# A minibinder for a Marinomonas LysR family regulator

The binder covered a mostly helical surface of a LysR family transcriptional regulator from Marinomonas, bordered by loops and strands. It met this surface with its second and third helices and the loop between them. All structures and binding outcomes here were computed, and none was tested by experiment.

Target sequence: MLNNQHLNTFNTLVECKSFTLAAKELNLTQPAVTQHIQKLERELERLLVVRQGKSIEMTPEGEQLYGYIQKVMKEYRLFRKSWDELPSNDGRVDAA

Starting binder: SSSAKEKAKELLAEIEEELGKYLSKFKDDLDEWKELIEEAEEYQVRKTLYALLEYFEDKKEENSGEAAEVLEEVIALIEKELS

Folding the sequences together gives this model.
């Protein structure tokens, strides 16, 4: 099963296009960011990012993973909206 | 011929030598970079060296004087390997 922290690191790296900026955004060291990406790539057995000139770009496999992450994030946001609209526990009658 | 991974290990040793008296400032991070190179598959090595380059570019910006000049030499070593 893919590690959620590693997926978040990948998402952030892709959006920042820089290991240094991603590390700052996540409050991690840059080696830690690099390690998360290496572990994710090893588990998926594919490169997810490459360097193009001065920036980080996704491989086609990276694009596929990024699309999956966006779908998961969208579904979670819909779940949270519905969840947050539920009545608070302050008025709840305890059934047990 | 040497693999990309073996060349990267040699590069890390050369970086430590170039840092000289400044090595202790970077030693903990360099130990992490050594582990990352050791753990990397061959197809991951080049990406990891680009991350290492970005790391030292950031460190150079945080420094001045002789320390920044030494870090510029470290950056040149990495750029030569990546060229």
């Amino acid at each position: 099963m893919l590690n959620n922290q590693h997926l978040n690191t990948f998402n952030t790296l892709v959006e920042c296009k820089s290991f240094t900026l991603a590390a700052k955004e996540l409050n991690l060291t840059q080696p830690a960011v690099t390690q998360h990406i290496q572990k994710l790539e090893r588990e998926l057995e594919r490169l997810l990012v490459v360097r193009q000139g001065k920036s980080i770009e996704m491989t086609p496999e990276g694009e596929q993973l990024y699309g999956y992450i966006q779908k998961v994030m969208k579904e979670y946001r819909l779940f949270r909206k519905s969840w947050d609209e539920l009545p608070s526990n302050d008025g709840r009658v305890d059934a047990a | 011929s040497s693999s990309a991974k073996e060349k990267a290990k040699e590069l890390l040793a050369e970086i430590e030598e170039e840092l000289g008296k400044y090595l202790s400032k970077f030693k903990d991070d360099l130990d992490e970079w050594k582990e990352l190179i050791e753990e990397a598959e061959e197809y991951q090595v080049r990406k990891t060296l680009y991350a290492l380059l970005e790391y030292f570019e950031d460190k150079k910006e945080e420094n001045s004087g002789e320390a920044a000049e030494v870090l510029e030499e470290v950056i040149a070593l990495i750029e030569k390997e990546l060229s």

Each step mutated the working design, meaning the best binder up to that point, and was compared with it.

## 1. E39->Y

Binder E39, in helix 2, made a backbone hydrogen bond to target R42. The predicted consequence of tyrosine was weakened binding. The variant could not be placed reliably, so the cause was unclear, though a bulky ring may fit poorly here.

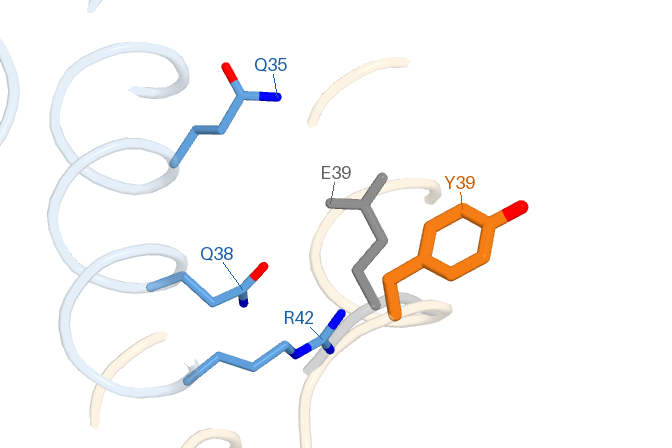
E39->Y near target Q35, Q38 and R42, with the old side chain in gray, the new one in orange and target residues in blue. Here and below, any dashes link polar atoms that lie close in one sampled model; the text counts only contacts that most of the models share.

## 2. Y50->L

Binder Y50, in helix 3, lay against target R51. With leucine, modelled binding got worse. No dependable pose emerged, but a purely greasy side chain may be a poor neighbour for arginine.

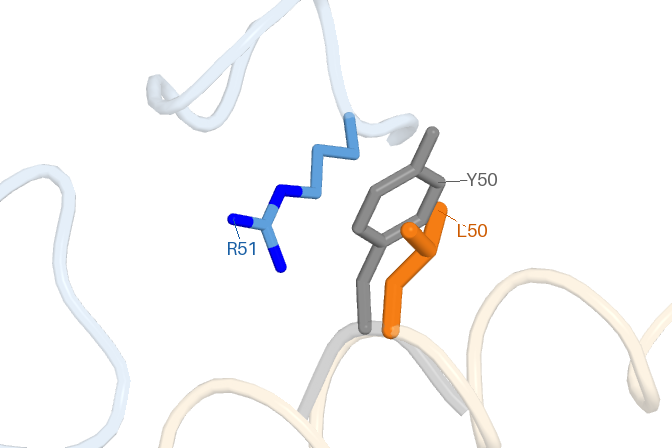
Y50->L beside target R51.

## 3. Y50->E

The same tyrosine beside target R51 became glutamate. Per the model, binding moved neither up nor down, and Y50 stayed. Glutamate kept the R51 contact, although binder Q44 lost its hydrogen bond to target E41. The position appeared to need a polar group more than a ring.

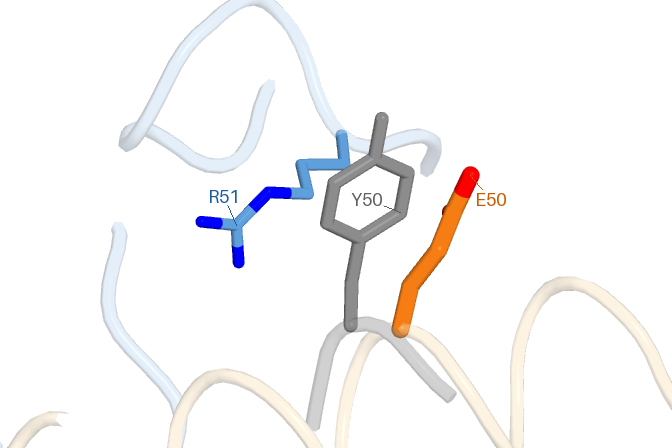
Y50->E beside target R51.

## 4. E32->Q

Binder E32, in helix 2, rested on target P31. Relative to the working design, glutamine strengthened the predicted association and was carried forward. It still touched P31, now joined by binder D29 and Y55. A neutral amide probably sits more easily than a charge against the nonpolar proline ring.

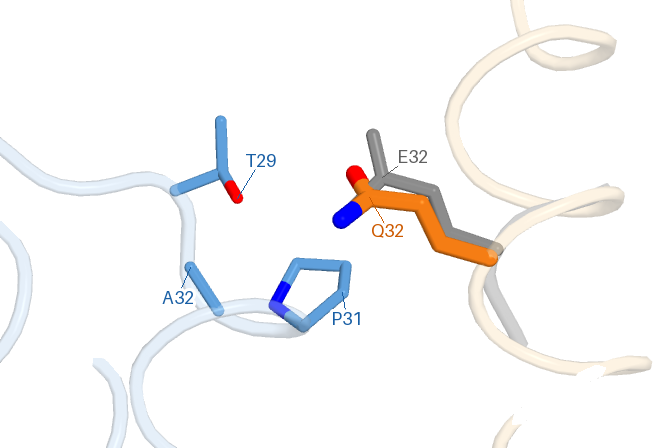
E32->Q with target T29, P31 and A32.

## 5. L36->M

Binder L36, in helix 2, nestled against target P31, T34 and Q35 and made a backbone hydrogen bond to Q38. The methionine variant's predicted affinity came out even, so leucine remained. Methionine kept these contacts and also leaned on Q38, suggesting that another hydrophobic chain of similar size could serve.

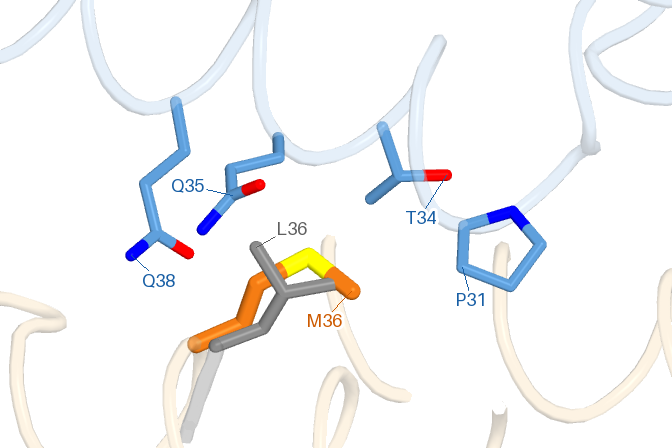
L36->M among target P31, T34, Q35 and Q38.

## 6. L36->K

The same leucine, against target P31, T34 and Q35, became lysine. The computed consequence was greatly weakened binding. The model found no convincing placement, plausibly because a charge is costly to bury where leucine and methionine both fitted.

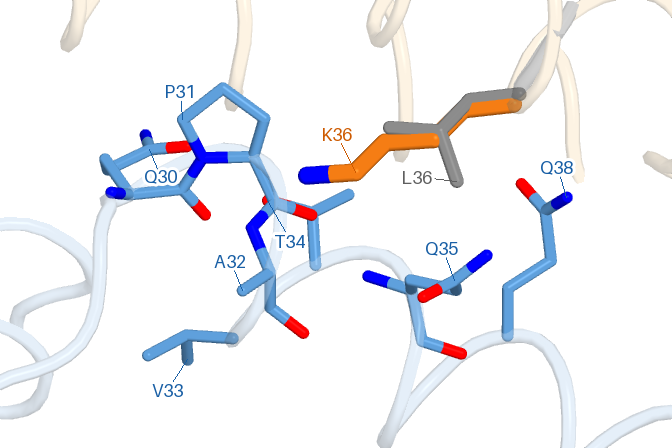
L36->K laid onto the earlier design's pose, near target Q30 to Q35 and Q38.

## 7. E54->H

Binder E54, in helix 3, hydrogen bonded to target S18 and T20 and to the backbone of F19 and T20. With histidine, predicted binding got worse. The ring only grazed target F19, T20, Q30 and R51. A carboxylate can accept hydrogen bonds from several hydroxyl and backbone NH groups at once, which histidine probably could not match.

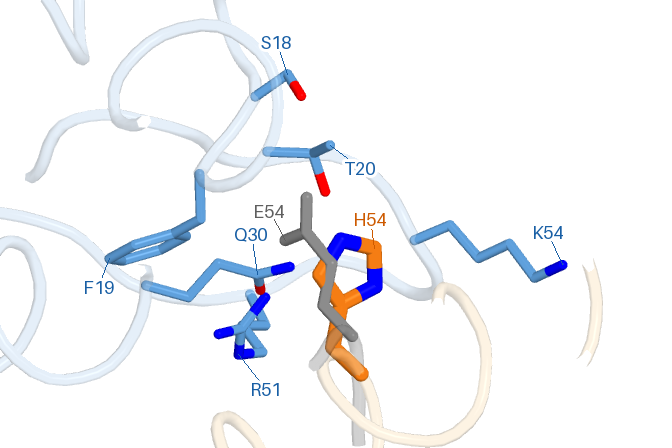
E54->H near target S18, F19, T20, Q30, R51 and K54.

## 8. Y43->W

Binder Y43, in helix 3, touched target L47. Per the model, tryptophan moved binding upward, and it entered the working design. It spread across target E41, E45, R46 and L47, so the gain likely came from the larger ring covering more surface.

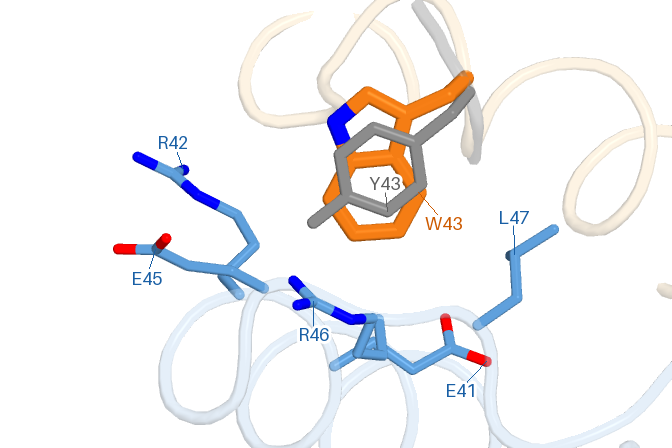
Y43->W with target E41, R42, E45, R46 and L47.

## 9. E39->P

Binder E39, with its backbone hydrogen bond to target R42, became proline. This sharply weakened the predicted association. Proline merely brushed target Q38 and R42, and binder T48 lost its hydrogen bond to Q38. The rigid residue probably distorted the end of helix 2.

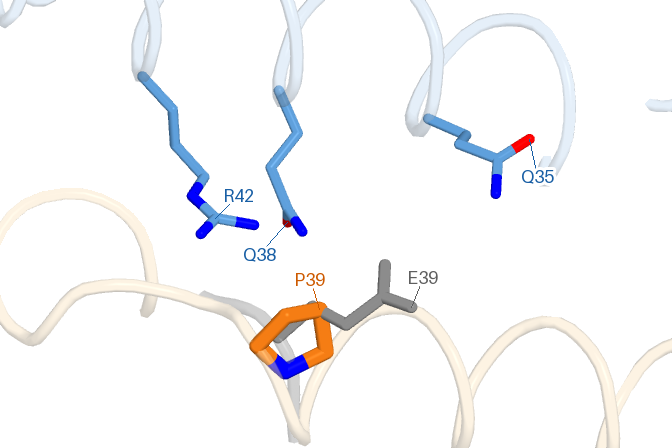
E39->P near target Q35, Q38 and R42.

## 10. E39->D

The same glutamate next to target R42 was shortened to aspartate. Modelled affinity came out even, and E39 was retained. The backbone hydrogen bond survived, suggesting that either acid supports a local shape that tyrosine and proline did not.

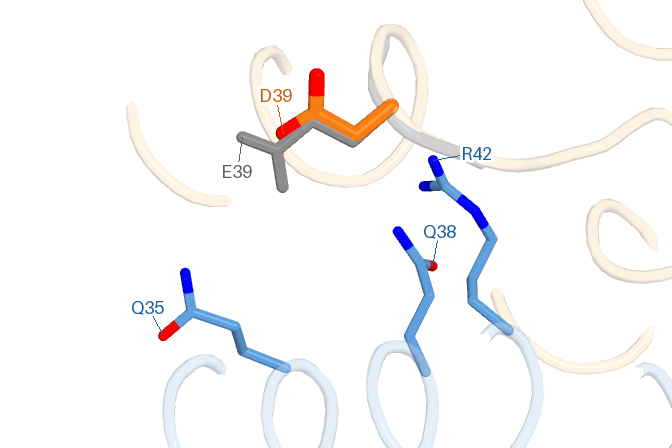
E39->D near target Q35, Q38 and R42.

## 11. W33->Y

Binder W33, in helix 2, covered target Q30, P31 and T34. The predicted consequence of tyrosine was strengthened binding, and the mutation was kept. Y33 held on to P31 and T34. Binder L36 gained contact with target Q38, and a hydrogen bond to target Q30 formed from binder D58 while one from A51 was lost. The smaller ring may have let the helices settle closer.

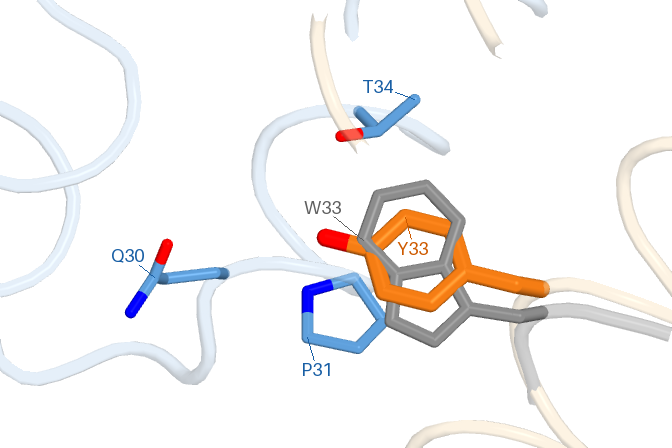
W33->Y with target Q30, P31 and T34.

## 12. D58->P

Binder D58, in helix 3, touched target T20 and hydrogen bonded to Q30. With proline, computed binding got worse. It only skimmed T20, and the salt bridge between binder E57 and target R51 broke. Proline likely disturbed the helix, and new contacts made by binder Y50 did not compensate.

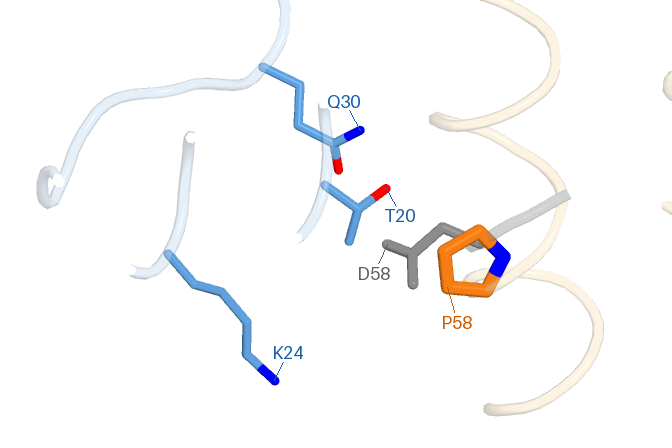
D58->P near target T20, K24 and Q30.

## 13. E57->K

Binder E57, in helix 3, formed a salt bridge with target R51. Per the model, lysine moved binding downward. It put a positive charge close to the arginine, probably turning attraction into repulsion.

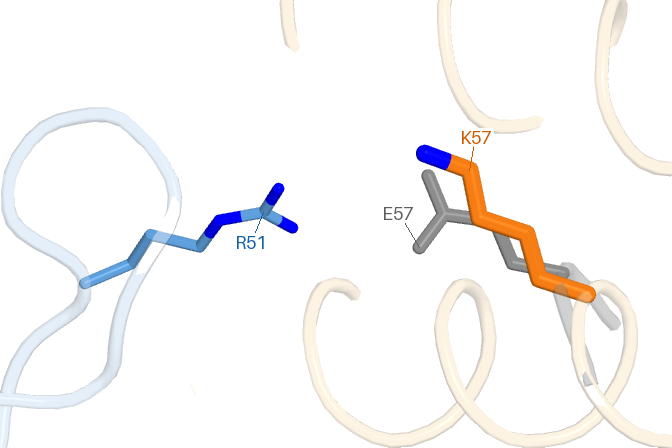
E57->K beside target R51.

## 14. A13->K and K47->S

Binder A13, in helix 1, had no lasting target contact. Binder K47, in helix 3, touched target V49 and formed a salt bridge with target E41. Together the mutations strengthened the predicted association, and both were carried forward.

K13 made no lasting contact either, and S47 only brushed target E41 and L47. Binder Y33 gained hydrogen bonds to target Q30 and T34, and binder A51 regained its backbone bond to Q30. The binder may have reseated favorably despite losing salt bridges, but neither mutation was tried alone, so neither could be credited.

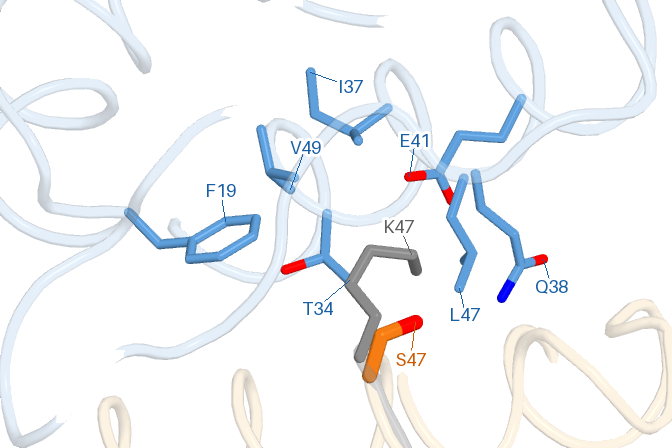
K47->S near target F19, T34, I37, Q38, E41, L47 and V49.

## 15. A51->V

Binder A51, in helix 3, sat against target F19 and T34, with a backbone hydrogen bond to Q30. The valine variant's expected affinity came out behind. Valine kept those contacts, but binder Y33 lost its hold on T34, suggesting that the extra bulk crowded a tight spot.

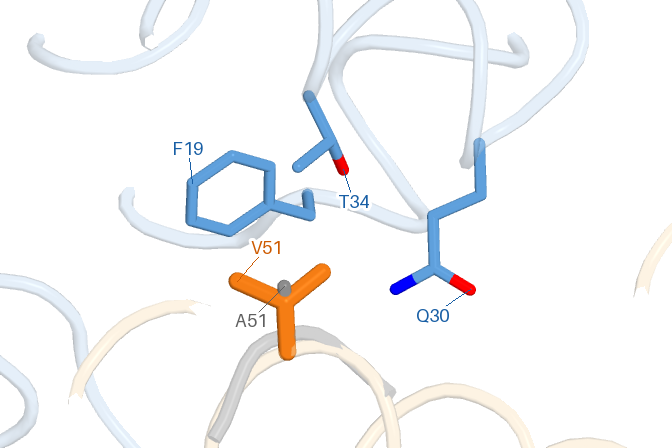
A51->V among target F19, Q30 and T34.

## 16. A40->K

Binder A40, in the loop, lightly touched target Q38 and R42. The modelled consequence of lysine was much weaker binding. There was no trustworthy pose to inspect, though crowding or repulsion from R42 could be responsible.

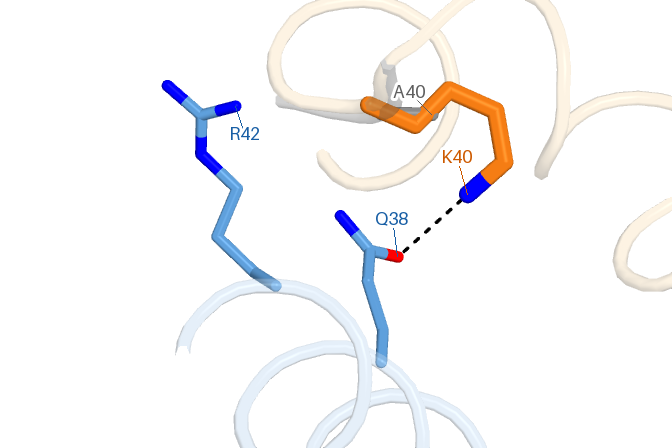
A40->K near target Q38 and R42.

## 17. Y55->T

Binder Y55, in helix 3, leaned on target Q30. With threonine, predicted binding got far worse. T55 still touched Q30 and even hydrogen bonded to it, but binder Y33 lost target T34 and binder E57 lost its salt bridge to target R51. The ring may have braced the surrounding interface.

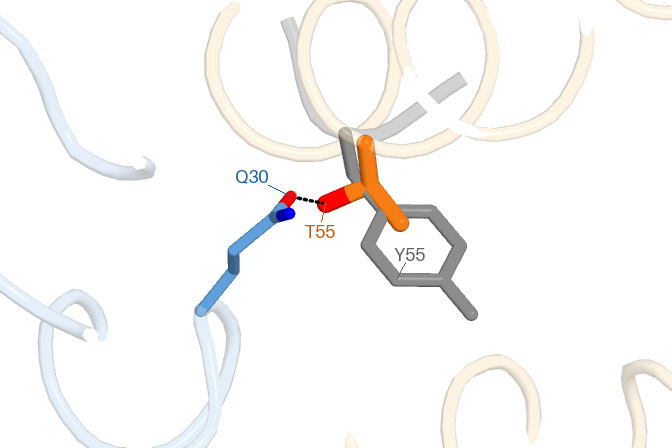
Y55->T beside target Q30.

## 18. E54->R

Binder E54, hydrogen bonded to target S18, F19 and T20, became arginine. Per the model, binding moved steeply downward. R54 made only glancing contact with target Q30 and K54, and binder Y33 and A51 lost their hydrogen bonds to the target. Arginine, a donor, was presumably unable to replace an acceptor.

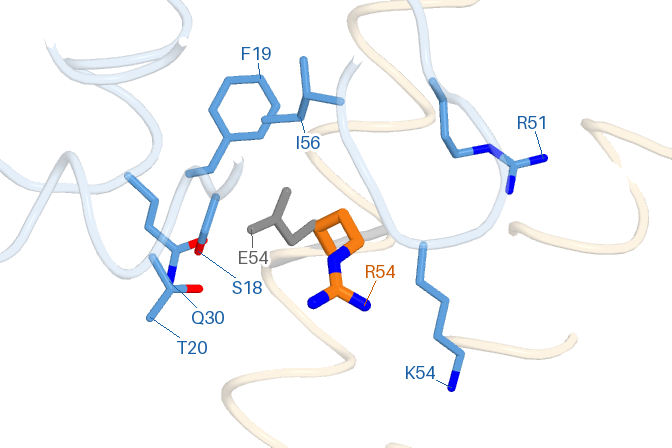
E54->R near target S18, F19, T20, Q30, R51, K54 and I56.

## 19. E41->Q and E54->R

Binder E41, in the loop, lay against target R42, while binder E54 bonded to target S18, F19 and T20. The paired mutations weakened the predicted association. Q41 kept the R42 contact. R54 touched F19 and bonded to the backbone of target K54, but the glutamate's network was again missing. The drop was milder than with E54->R alone, so E41->Q may have softened it, although its own contacts did not show how.

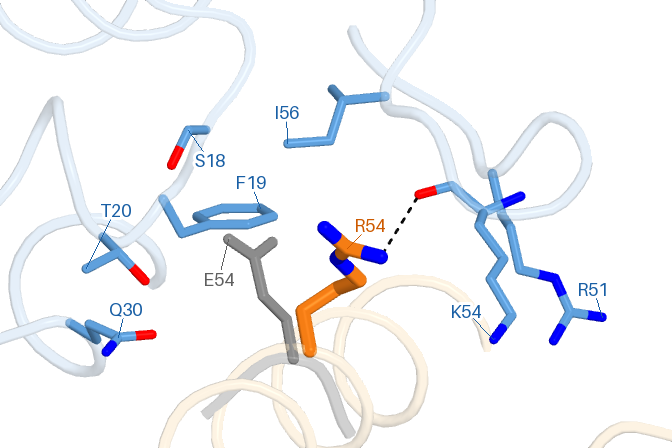
E54->R in the double mutant, near target S18, F19, T20, Q30, R51, K54 and I56.

## The final design

The best design came from step 14 and carried A13->K, E32->Q, W33->Y, Y43->W and K47->S. It was predicted to bind far better than the starting binder, with a confidently modelled interface.

Final binder: SSSAKEKAKELLKEIEEELGKYLSKFKDDLDQYKELIEEAEEWQVRSTLYALLEYFEDKKEENSGEAAEVLEEVIALIEKELS

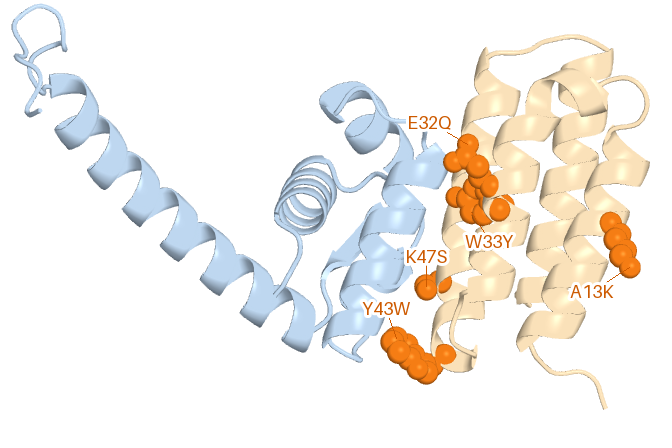
The final complex, with the target in pale blue, the binder in pale orange and side chains that differ from the start as orange spheres.

## What this target wants

Around target P31 and T34, the predictions favored uncharged binder side chains: glutamine at 32, tyrosine at 33 and leucine or methionine at 36. Nearby, they preferred a small alanine at 51 and the tyrosine ring at 55. Tryptophan at 43 suited the patch around target L47.

The favored polar anchors were glutamate at binder position 54, facing target S18 to T20, and glutamate at 57, paired with target R51. Position 50 accepted tyrosine or glutamate but fared worse with leucine, and 39 accepted either acid. Binder Q44 and T48 hydrogen bonded to target Q38 but were never varied. Serine at 47 was supported only in combination with lysine at 13.

The predictions argued against positive charge at binder positions 36, 40, 54 and 57, histidine at 54, proline at 39 and 58, and added bulk at 39 and 51.